The binder covered a surface of GTP-dependent dephospho-CoA kinase from Pyrobaculum arsenaticum made up of helices, loops and a short stretch of strand, where charged side chains lay beside nonpolar ones and exposed backbone. The binder itself was an antibody Fv.

Target sequence: MTCYKLSRRRDLFAFPYPLTVWRDPPRSVEVVRDFVESYDIRHIYTVGDVVTRNFLEYGLAPTSVAVDEKTRRGIKVEGLGLYKRVIRVNNPPGYITEEAWAAVEEAVEGGVLIKVDGEEDMLSLAFIKLAPPRSVVAYGHYLGALVAIPVDWYRDSILRLFNYLEQCQQKA

Starting design: VH: EVQLLESGGDLVQPGGSLRLSCAASGFTFSSYAMSWVRQAPGKGLEWVSAISGSGGRTNYADSVKGRFTISRDNSQNTLYLQMNSLRVEDTAVYICAKDWGYYYGYFDYWGQGTLVTVSS VL: DIQMTQSPSSLSASVGDRVTITCRASQGISSWLAWFQQKPGKAPKSLIYAASKLQSKVPTQFSGSGSGTDFTLTISSLQPEDFATYYCQQYYDYPYTFGGGTKVEIK

Folding the sequences together gives this model.
Amino acid sequence: MTCYKLSRRRDLFAFPYPLTVWRDPPRSVEVVRDFVESYDIRHIYTVGDVVTRNFLEYGLAPTSVAVDEKTRRGIKVEGLGLYKRVIRVNNPPGYITEEAWAAVEEAVEGGVLIKVDGEEDMLSLAFIKLAPPRSVVAYGHYLGALVAIPVDWYRDSILRLFNYLEQCQQKA
Amino acid sequence: EVQLLESGGDLVQPGGSLRLSCAASGFTFSSYAMSWVRQAPGKGLEWVSAISGSGGRTNYADSVKGRFTISRDNSQNTLYLQMNSLRVEDTAVYICAKDWGYYYGYFDYWGQGTLVTVSS
Amino acid sequence: DIQMTQSPSSLSASVGDRVTITCRASQGISSWLAWFQQKPGKAPKSLIYAASKLQSKVPTQFSGSGSGTDFTLTISSLQPEDFATYYCQQYYDYPYTFGGGTKVEIK
Repeated sequence: MTCYKLSRRRDLFAFPYPLTVWRDPPRSVEVVRDFVESYDIRHIYTVGDVVTRNFLEYGLAPTSVAVDEKTRRGIKVEGLGLYKRVIRVNNPPGYITEEAWAAVEEAVEGGVLIKVDGEEDMLSLAFIKLAPPRSVVAYGHYLGALVAIPVDWYRDSILRLFNYLEQCQQKA
Repeated sequence: EVQLLESGGDLVQPGGSLRLSCAASGFTFSSYAMSWVRQAPGKGLEWVSAISGSGGRTNYADSVKGRFTISRDNSQNTLYLQMNSLRVEDTAVYICAKDWGYYYGYFDYWGQGTLVTVSS
Repeated sequence: DIQMTQSPSSLSASVGDRVTITCRASQGISSWLAWFQQKPGKAPKSLIYAASKLQSKVPTQFSGSGSGTDFTLTISSLQPEDFATYYCQQYYDYPYTFGGGTKVEIK
């Protein structure tokens, strides 16, 4: 997969796409759990430290997770030791780097903790593109909501966001 | 450390009932699906039943459907299997297995099992 | 239901031998296949997930390969502690199903 960077229409990347849950945890996690059980979801991917902590703490264990170095500011996520495969990537703000793509490609198969040096938020797009059927990709919205994307229903709609990204230059 | 300890296996007559328990520790029990897998003496592994972390979704092998009921008590970190209308072919070691995720299907930790013998 | 056909059902080998065990699914299961080791009187132990990913603390003589319908567990150099029964398991779809097992015995 090719490196991408955010170019324009940042507002579309911040849009609260379905499913967006405007509730505090644990209720936000409970809504996603009800969806997971009702629609036979098999794979849950979380992007971001707070989302990952909430899912683990409130009873909805993710298949793989992505977190950044900002976690070190005193947030401890219990349960990360169950992810035995740890991959570190560099991913500048607004980018999906080639190494981030490779990490997500492995992570969709399960059991992976991705530790991002930089920002992890764009990795949600990589998860949405690469996740198998029966998957949900969950991340936090800047206004405090939980966004949970069921890929079977919304993958194609969300992937239109790639129209507003530029490929990174890789010429020798 | 993840630990799973089964109990309740016994000798019962055909048509009888038995309840198995599995005590879990070392992980957030309610976050993970659990399964029962059985192994008849000298035979291979057979999946029996699964339950989601909340208990909201259950599944059964056809051979036990209608006779067995899986349940869990998340406040006591305990998984159960209620077995009714037992048959000789239900004779096996019943093993508790932890799912890797909420309802993923891959089992990362297993108990030692408890023996159920169904005979006249 | 997805049937898993495992072969051979048993084999005899010496320490240091390369051992190959195969597992075939009755339909495509992508890479949603696991391998387990079980010693007599003991709980099964996870070796491989996603067809080829080595579980934590599993020795490197174990490897897995395959996708779709044909899968292989390889023990590159058999150790004394590797004499056991090995099972494949698909977790692609309900109900979860196991192969019949392969008993690896000392020659």

Binder residues carry the prefix H: (heavy chain) or L: (light chain), and residues without a prefix belong to the target. Numbering is sequential along each chain. All structures and outcomes described here were computed, and none rests on a measured affinity.

In the starting model, H:Tyr102 lay against Arg33, Val36, Glu37, Gly59 and Leu60. Both chains hydrogen-bonded to Arg42, and L:Trp32 rested on His43, Glu109 and Pro132. Each step made replacements in the template, meaning the best design up to that point.

## Step 1: H:Tyr102

When H:Tyr102Trp was introduced, predicted binding stayed about level. The indole kept most of the tyrosine's packing, but gave up Val36 and the hydrogen bond to Glu37. Elsewhere, H:Ser31 lost backbone hydrogen bonds while L:Gln55 gained a bond to Lys84, so gains and losses may have balanced. The template kept its tyrosine.

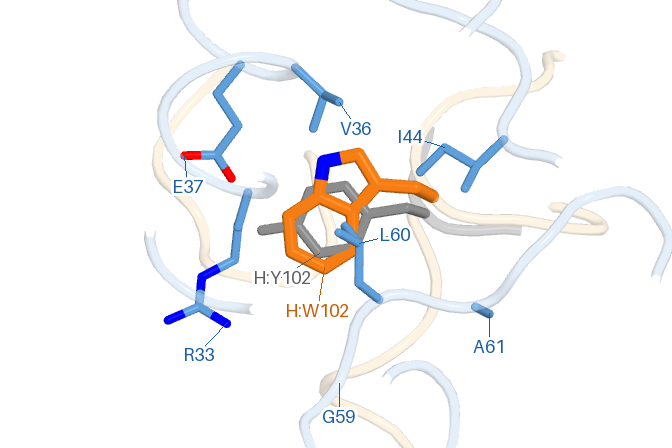
H:Tyr102Trp beside Arg33, Val36, Glu37 and Leu60, with the old side chain in gray, the new one in orange and target residues in blue. Each close-up shows one of several predicted models, with close polar atoms joined by dashes; the discussion ignores those that don't recur across predictions.

## Step 2: H:Tyr103

Under H:Tyr103Arg, predicted affinity went up slightly. The tyrosine had bonded to Arg42 through its backbone, whereas arginine formed a salt bridge with Asp40. Pairing with this acidic loop residue may have outweighed the loss of the bridge between L:Asp93 and Arg134. The variant became the template.

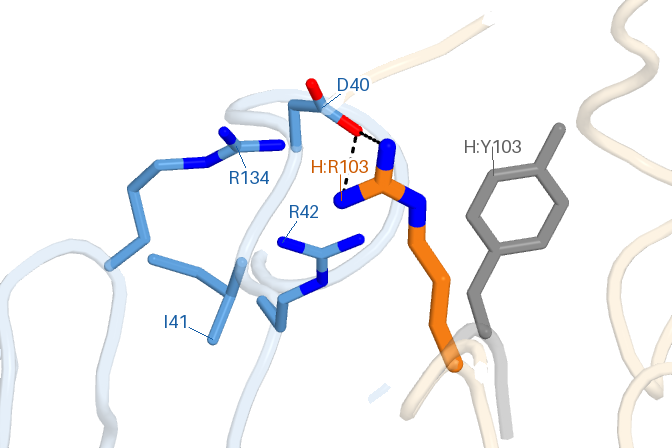
H:Tyr103Arg near Asp40, Arg42 and Arg134.

## Step 3: H:Gly101 and H:Arg103

Introduced into the template, H:Gly101Ser + H:Arg103Trp produced a large gain in predicted binding. Serine brushed Ala61, as glycine had, and also grazed Pro62 and Thr63. Tryptophan exchanged the Asp40 salt bridge for a hydrogen bond. These modest changes did not explain so large a gain, and neither replacement could be credited alone. Both were carried forward.

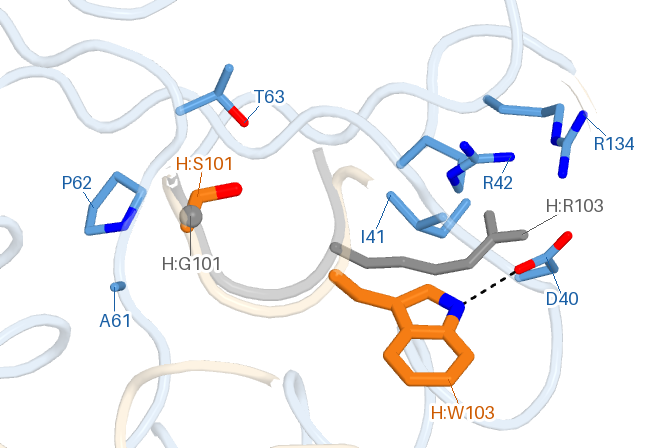
H:Gly101Ser + H:Arg103Trp with Asp40, Arg42, Ala61, Pro62 and Thr63.

## Step 4: H:Ser101 and H:Trp103

The binder with H:Ser101Ile + H:Trp103Lys was predicted to be far weaker than the template. It could not be placed reliably on the target, so the fate of the serine's light touch and the tryptophan's bond to Asp40 was unknown. A branched isoleucine might have crowded the loop, or the aromatic ring might have been missed. Both replacements were discarded.

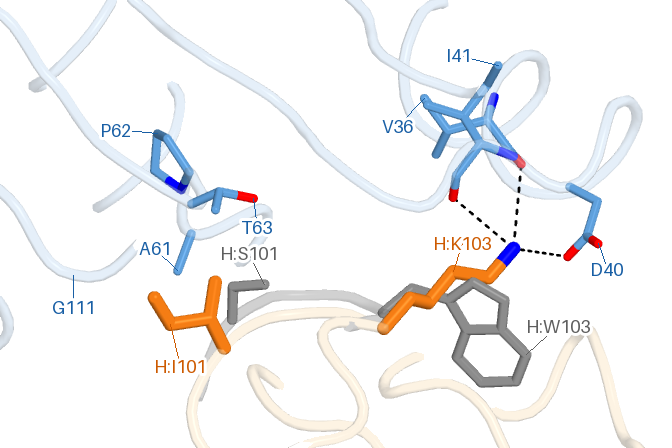
H:Ser101Ile + H:Trp103Lys drawn with Val36, Asp40, Ala61 and Thr63.

## Step 5: H:Ser101, L:Gln55 and L:Ser56

Relative to the template, H:Ser101Ala + L:Gln55Glu + L:Ser56Asp was expected to bind about the same. Alanine, like serine, only skimmed Ala61, Pro62 and Thr63. L:Glu55 came just within reach of Lys84, and L:Asp56 lay against it as serine had, but neither formed a salt bridge. H:Tyr109 gained a hydrogen bond to Lys84, while H:Trp103 lost its bond to Asp40. The template was unchanged.

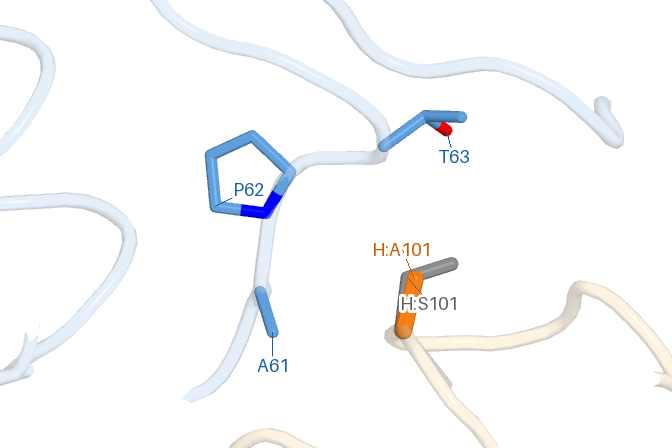
H:Ser101Ala beside Ala61, Pro62 and Thr63.

## Step 6: H:Ser101, L:Gln55 and L:Ser56 again

Within the binder, H:Ser101Met + L:Gln55Glu + L:Ser56Asp slightly increased predicted affinity. Methionine packed against Thr63 and Tyr83, where serine had made little contact, and both acidic replacements now formed salt bridges with Lys84. H:Trp100 gained a bond to the Leu82 backbone, although H:Ser31 lost its backbone bonds.

Only methionine in place of alanine distinguished this variant from the previous one, suggesting that the longer nonpolar side chain helped in this setting. All three replacements entered the template.

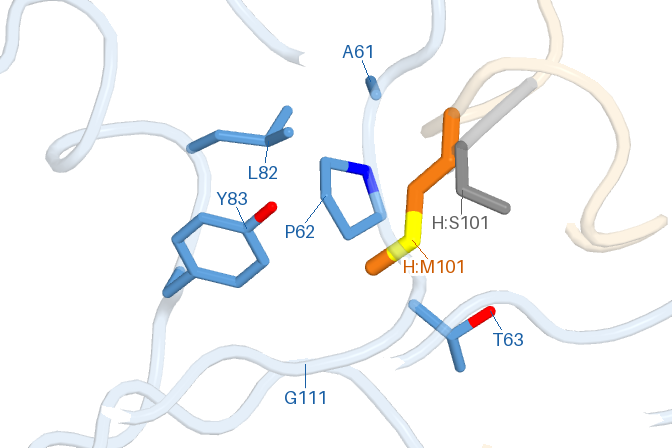
H:Ser101Met with Thr63, Leu82, Tyr83 and Gly111.

## Step 7: H:Gly53 and H:Asn59

When H:Gly53Pro + H:Asn59Tyr was introduced, modelled binding remained steady. Neither original residue had a consistent target contact. Proline grazed Glu37, and the longer tyrosine reached Asp40 with a hydrogen bond. H:Tyr102, however, lost its packing against Arg33 and its bond to Glu37, possibly offsetting the gain. Neither replacement was kept.

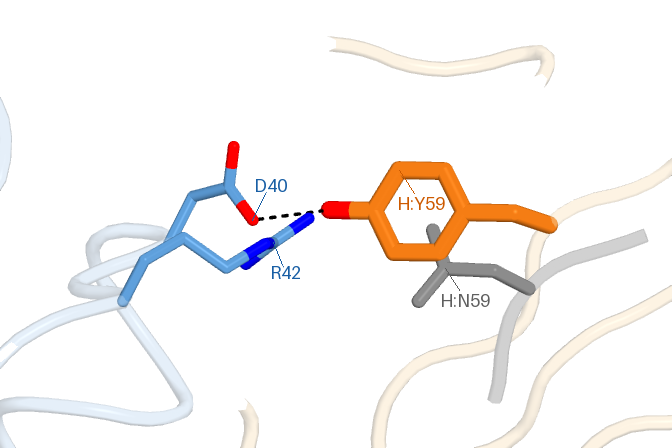
H:Asn59Tyr near Asp40 and Arg42.

## Step 8: H:Arg57 and L:Trp32

Under H:Arg57Asn + L:Trp32Ser, computed affinity went down. Asparagine preserved the arginine's packing against Glu37 and its bond to that residue's backbone. Serine, in contrast, lost the whole of the tryptophan's contact with His43, Glu109 and Pro132. Removal of that broad ring was the likelier cause, though it was not tested alone. The template stood.

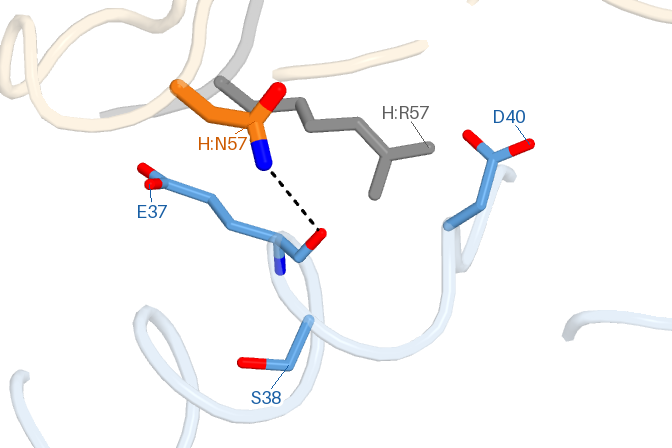
H:Arg57Asn beside Glu37, Ser38 and Asp40.

## Step 9: H:Asn59, H:Trp103 and L:Tyr92

Placed in the template, H:Asn59Tyr + H:Trp103Phe + L:Tyr92Trp produced no net change in predicted binding. H:Tyr59 again bonded to Asp40. Phenylalanine lay against Val36, Glu37 and Arg42, where tryptophan had packed only against Glu37. L:Trp92 gained contact with Pro132, but both it and L:Tyr91 lacked the template's backbone bonds to Arg42. The variant was set aside.

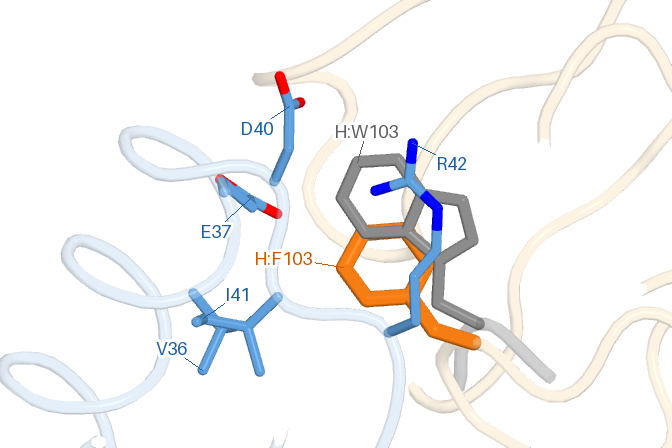
H:Trp103Phe with Val36, Glu37 and Arg42.

## Step 10: H:Ser31 and H:Met101

The binder with H:Ser31Asn + H:Met101Ala was predicted to be comparable to the template. Serine had simply rested on Gly59, whereas asparagine hydrogen-bonded to the backbones of Leu56, Gly59, Leu60 and Ala61. Alanine surrendered the methionine's packing against Thr63 and Tyr83. An amide suits exposed backbone, and its bonds may have compensated for that loss. Neither replacement was retained.

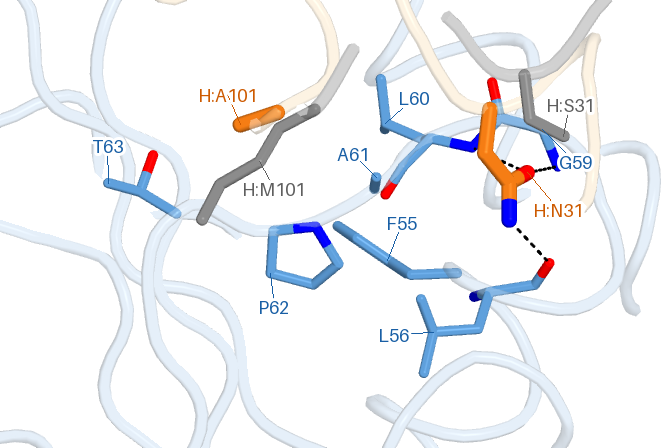
H:Ser31Asn + H:Met101Ala near Leu56, Gly59, Leu60, Ala61 and Thr63.

## Step 11: H:Asn59, H:Trp103 and L:Ser30

Relative to the template, H:Asn59Tyr + H:Trp103Phe + L:Ser30Arg was expected to bind slightly better. Tyrosine bonded to Asp40, and phenylalanine added packing against Arg42 to that against Glu37. L:Arg30 formed a salt bridge with Glu109, where serine had made no lasting contact.

The heavy-chain pair had also appeared in step 9, so the difference probably arose from adding the arginine, keeping L:Tyr92, or both. All three replacements were adopted.

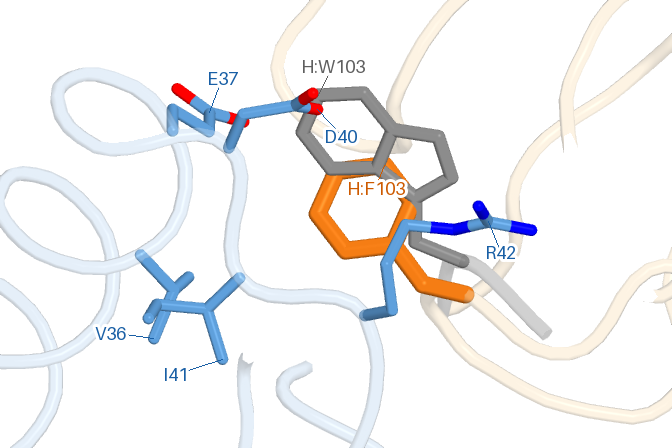
H:Trp103Phe beside Glu37, Asp40 and Arg42.

## Step 12: H:Ser54, H:Met101 and L:Tyr92

Within the binder, H:Ser54Thr + H:Met101Phe + L:Tyr92Glu did not appreciably alter predicted affinity. Threonine kept the serine's bond to Glu37 and added packing there and against Arg33. Phenylalanine extended the methionine's contacts to Pro62 and Gly111. Glutamate traded a glancing contact with Arg42 for one with Arg134, and L:Tyr96 lost its bond to Arg42. Despite the added packing, the template was not displaced.

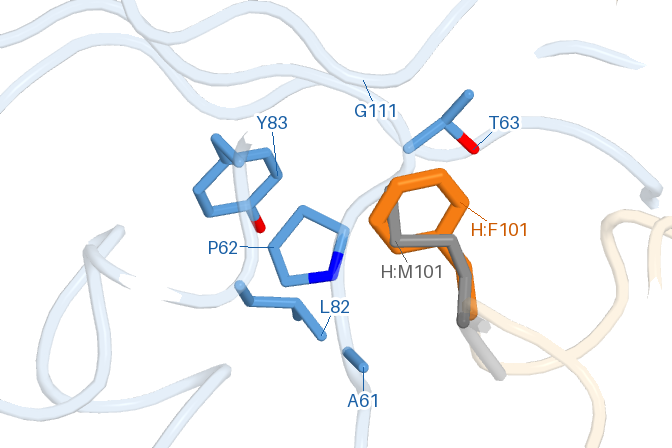
H:Met101Phe with Pro62, Thr63, Leu82, Tyr83 and Gly111.

## Step 13: H:Met101 and L:Tyr92

When H:Met101Phe + L:Tyr92Asp was introduced, modelled binding became slightly tighter. The ring again added Pro62 and Gly111 to the methionine's Thr63, Leu82 and Tyr83, a plausible fit for this largely nonpolar patch. Aspartate, like tyrosine, scarcely touched Arg42, and it also grazed Arg134. L:Lys53 gained a salt bridge with Glu109.

Because the same ring contacts had brought no gain in step 12, the accompanying replacements seemed to matter. Both changes joined the template.

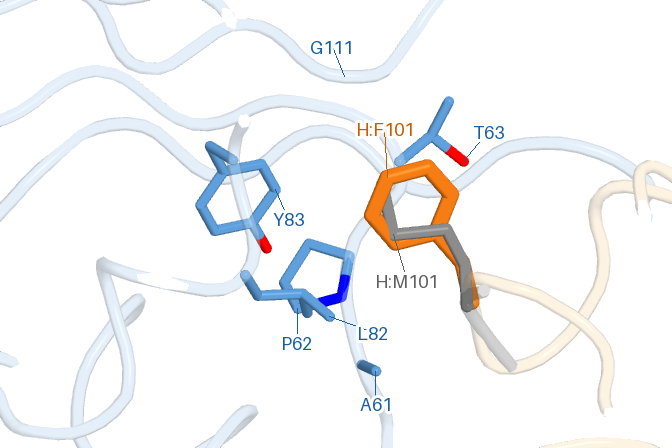
H:Met101Phe among Ala61, Pro62, Thr63, Leu82 and Tyr83.

## Step 14: H:Ser54 and L:Asp56

Under H:Ser54Tyr + L:Asp56Asn, predicted affinity held steady. Tyrosine lay against Arg33 and bonded to Glu37 through its backbone, in place of the serine's side-chain bond. Neutral asparagine stayed against Lys84 but lost the salt bridge. That bridge was apparently dispensable here, or was offset by new bonds from H:Gly56 and H:Arg57. The template remained as before.

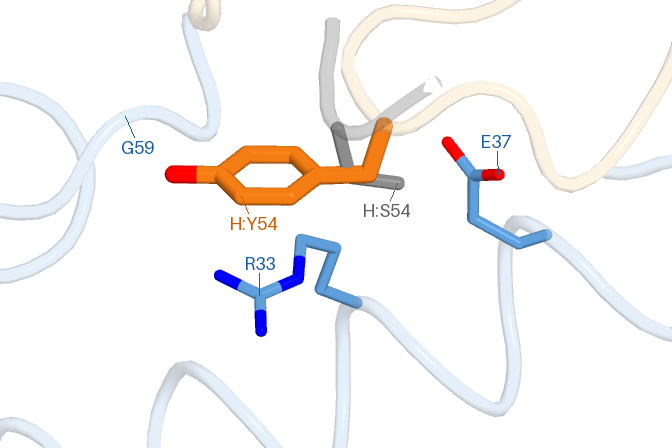
H:Ser54Tyr near Arg33, Glu37 and Gly59.

## Step 15: H:Phe101 and L:Asp56

Introduced into the template, H:Phe101Tyr + L:Asp56Glu produced a large loss in predicted binding. Tyrosine bonded to the Gly111 backbone but no longer packed against Leu82, and H:Trp100 also lost its hold on Leu82. Glutamate touched Lys84 without the aspartate's salt bridge, and H:Tyr59 lost its bond to Asp40.

Accommodating a hydroxyl in the nonpolar patch may have shifted the loop, although the longer acid could also have contributed. Both seemingly conservative replacements were rejected.

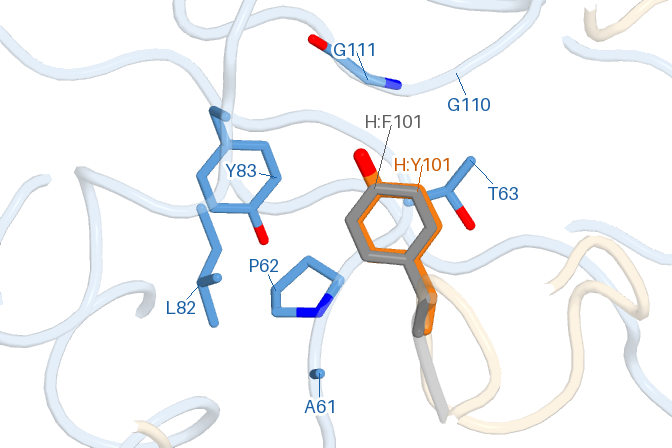
H:Phe101Tyr with Thr63, Leu82, Tyr83 and Gly111.

## Step 16: H:Ser30, H:Arg57 and L:Asp92

The binder with H:Ser30Arg + H:Arg57Lys + L:Asp92Glu was computed to be on a par with the template. Where serine had grazed Gly59, H:Arg30 packed against it and bonded to the Glu57 backbone. H:Lys57 exchanged a bond to the Glu37 backbone for a salt bridge with Asp40, and L:Glu92 gained a backbone bond to Arg134. These contacts brought no evident advantage, and nothing was carried forward.

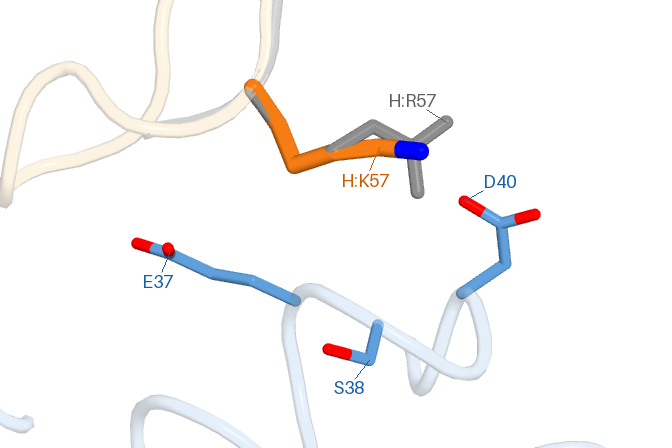
H:Arg57Lys beside Glu37, Ser38 and Asp40.

## Step 17: H:Ala33, H:Arg57 and L:Asp92

Relative to the template, H:Ala33Ser + H:Arg57Lys + L:Asp92Glu was expected to bind about equally well. Serine, like alanine, made no consistent contact. Lysine stayed against Glu37 without the arginine's hydrogen bond, and H:Tyr59 let go of Asp40. Bonds from the L:Glu92 backbone to Arg42 and Arg134 may have made up the difference. The template was retained.

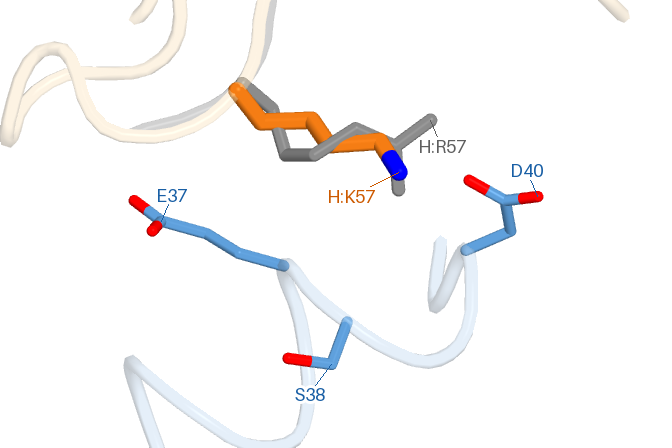
H:Arg57Lys with Glu37, Ser38 and Asp40.

## Step 18: H:Arg57, L:Ser31 and L:Asp92

Within the binder, H:Arg57Lys + L:Ser31Thr + L:Asp92Glu left predicted affinity essentially unaltered. Lysine again kept only the packing against Glu37, threonine skimmed Glu109 as serine had, and the glutamate's backbone bonded to Arg134. H:Tyr59 switched its bond from Asp40 to Arg42. The lysine and glutamate pair thus appeared tolerated in each setting tried, but the template did not change.

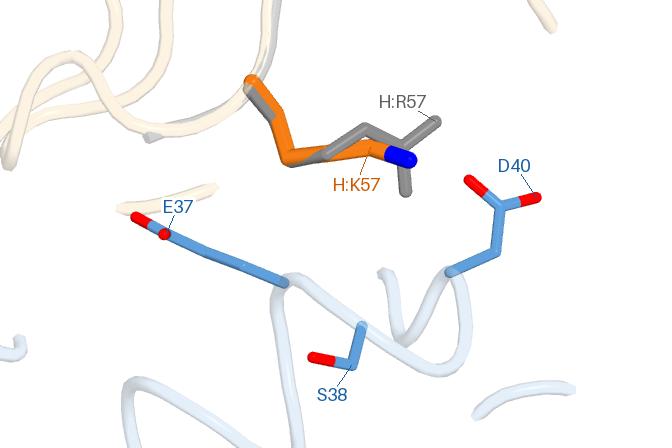
H:Arg57Lys near Glu37, Ser38 and Asp40.

## Step 19: H:Thr28 and H:Ser30

When H:Thr28Lys + H:Ser30Arg was introduced, predicted binding tightened slightly. Threonine had made no lasting contact, and serine had only brushed Gly59. Both new residues hydrogen-bonded to the Glu57 backbone, and arginine also lay against Tyr58. Long, positively charged donors plausibly suited the exposed carbonyl at this helix end. Both were kept.

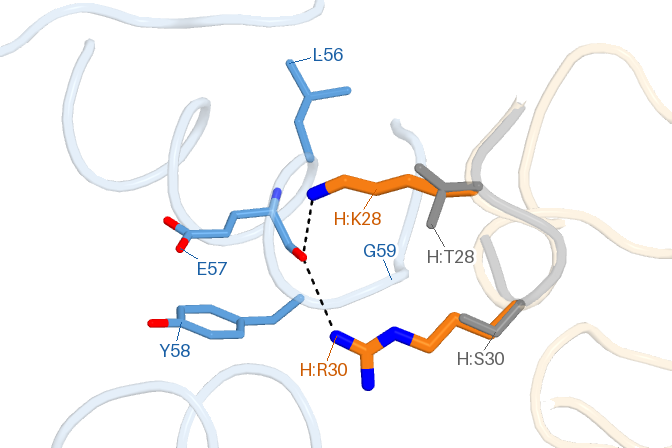
H:Thr28Lys + H:Ser30Arg beside Leu56, Glu57, Tyr58 and Gly59.

## The resulting design

The template from step 19 was the best design overall, with a confidently modelled interface and far better predicted binding than the start.

Final design: VH: EVQLLESGGDLVQPGGSLRLSCAASGFKFRSYAMSWVRQAPGKGLEWVSAISGSGGRTYYADSVKGRFTISRDNSQNTLYLQMNSLRVEDTAVYICAKDWFYFYGYFDYWGQGTLVTVSS VL: DIQMTQSPSSLSASVGDRVTITCRASQGIRSWLAWFQQKPGKAPKSLIYAASKLEDKVPTQFSGSGSGTDFTLTISSLQPEDFATYYCQQYDDYPYTFGGGTKVEIK

It differed from the start by H:Thr28Lys + H:Ser30Arg + H:Asn59Tyr + H:Gly101Phe + H:Tyr103Phe + L:Ser30Arg + L:Gln55Glu + L:Ser56Asp + L:Tyr92Asp.

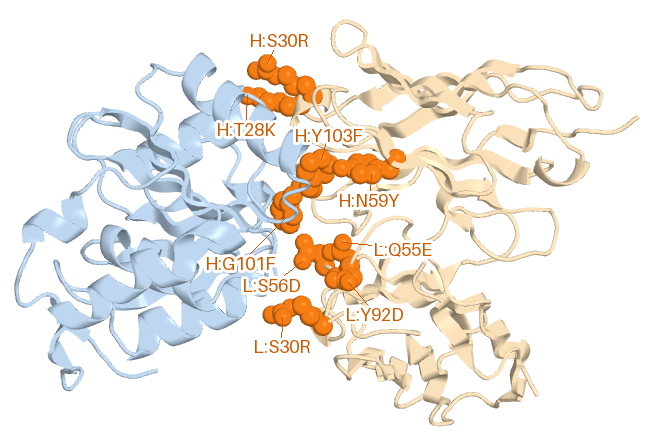
The final complex, with the target in pale blue, the binder in pale orange and side chains that differ from the start as orange spheres.

The predictions favored an aromatic center, running from H:Trp100 to H:Tyr104. H:Trp100 and H:Phe101 covered the patch around Leu82 and Gly111, H:Tyr102 and H:Phe103 lay along the helix bearing Glu37, and H:Tyr104 met His43 and Thr63. L:Trp32 added a broad ring over His43, Glu109 and Pro132.

Around that center, they favored polar groups matched to the local surface. These were acids at L:55 and L:56 facing Lys84, an acid at L:93 facing Arg42 and Arg134, a base at L:53 facing Glu106 and Glu109, hydroxyls at H:52, H:54 and H:59 for Glu37 and Asp40, and long basic side chains at H:28 and H:30 for the Glu57 backbone. Arginine at L:30 was also retained, although in the final model it lay against Pro133 without its earlier salt bridge. Most of these preferences emerged in combination, and extra contacts often brought no predicted gain.

The predictions argued against isoleucine at H:101 paired with lysine at H:103, tyrosine at H:101 paired with glutamate at L:56, and serine in place of L:Trp32 paired with asparagine at H:57. The cautious reading was to keep H:101 and H:103 large and nonpolar, as with phenylalanine, and to preserve the ring at L:32.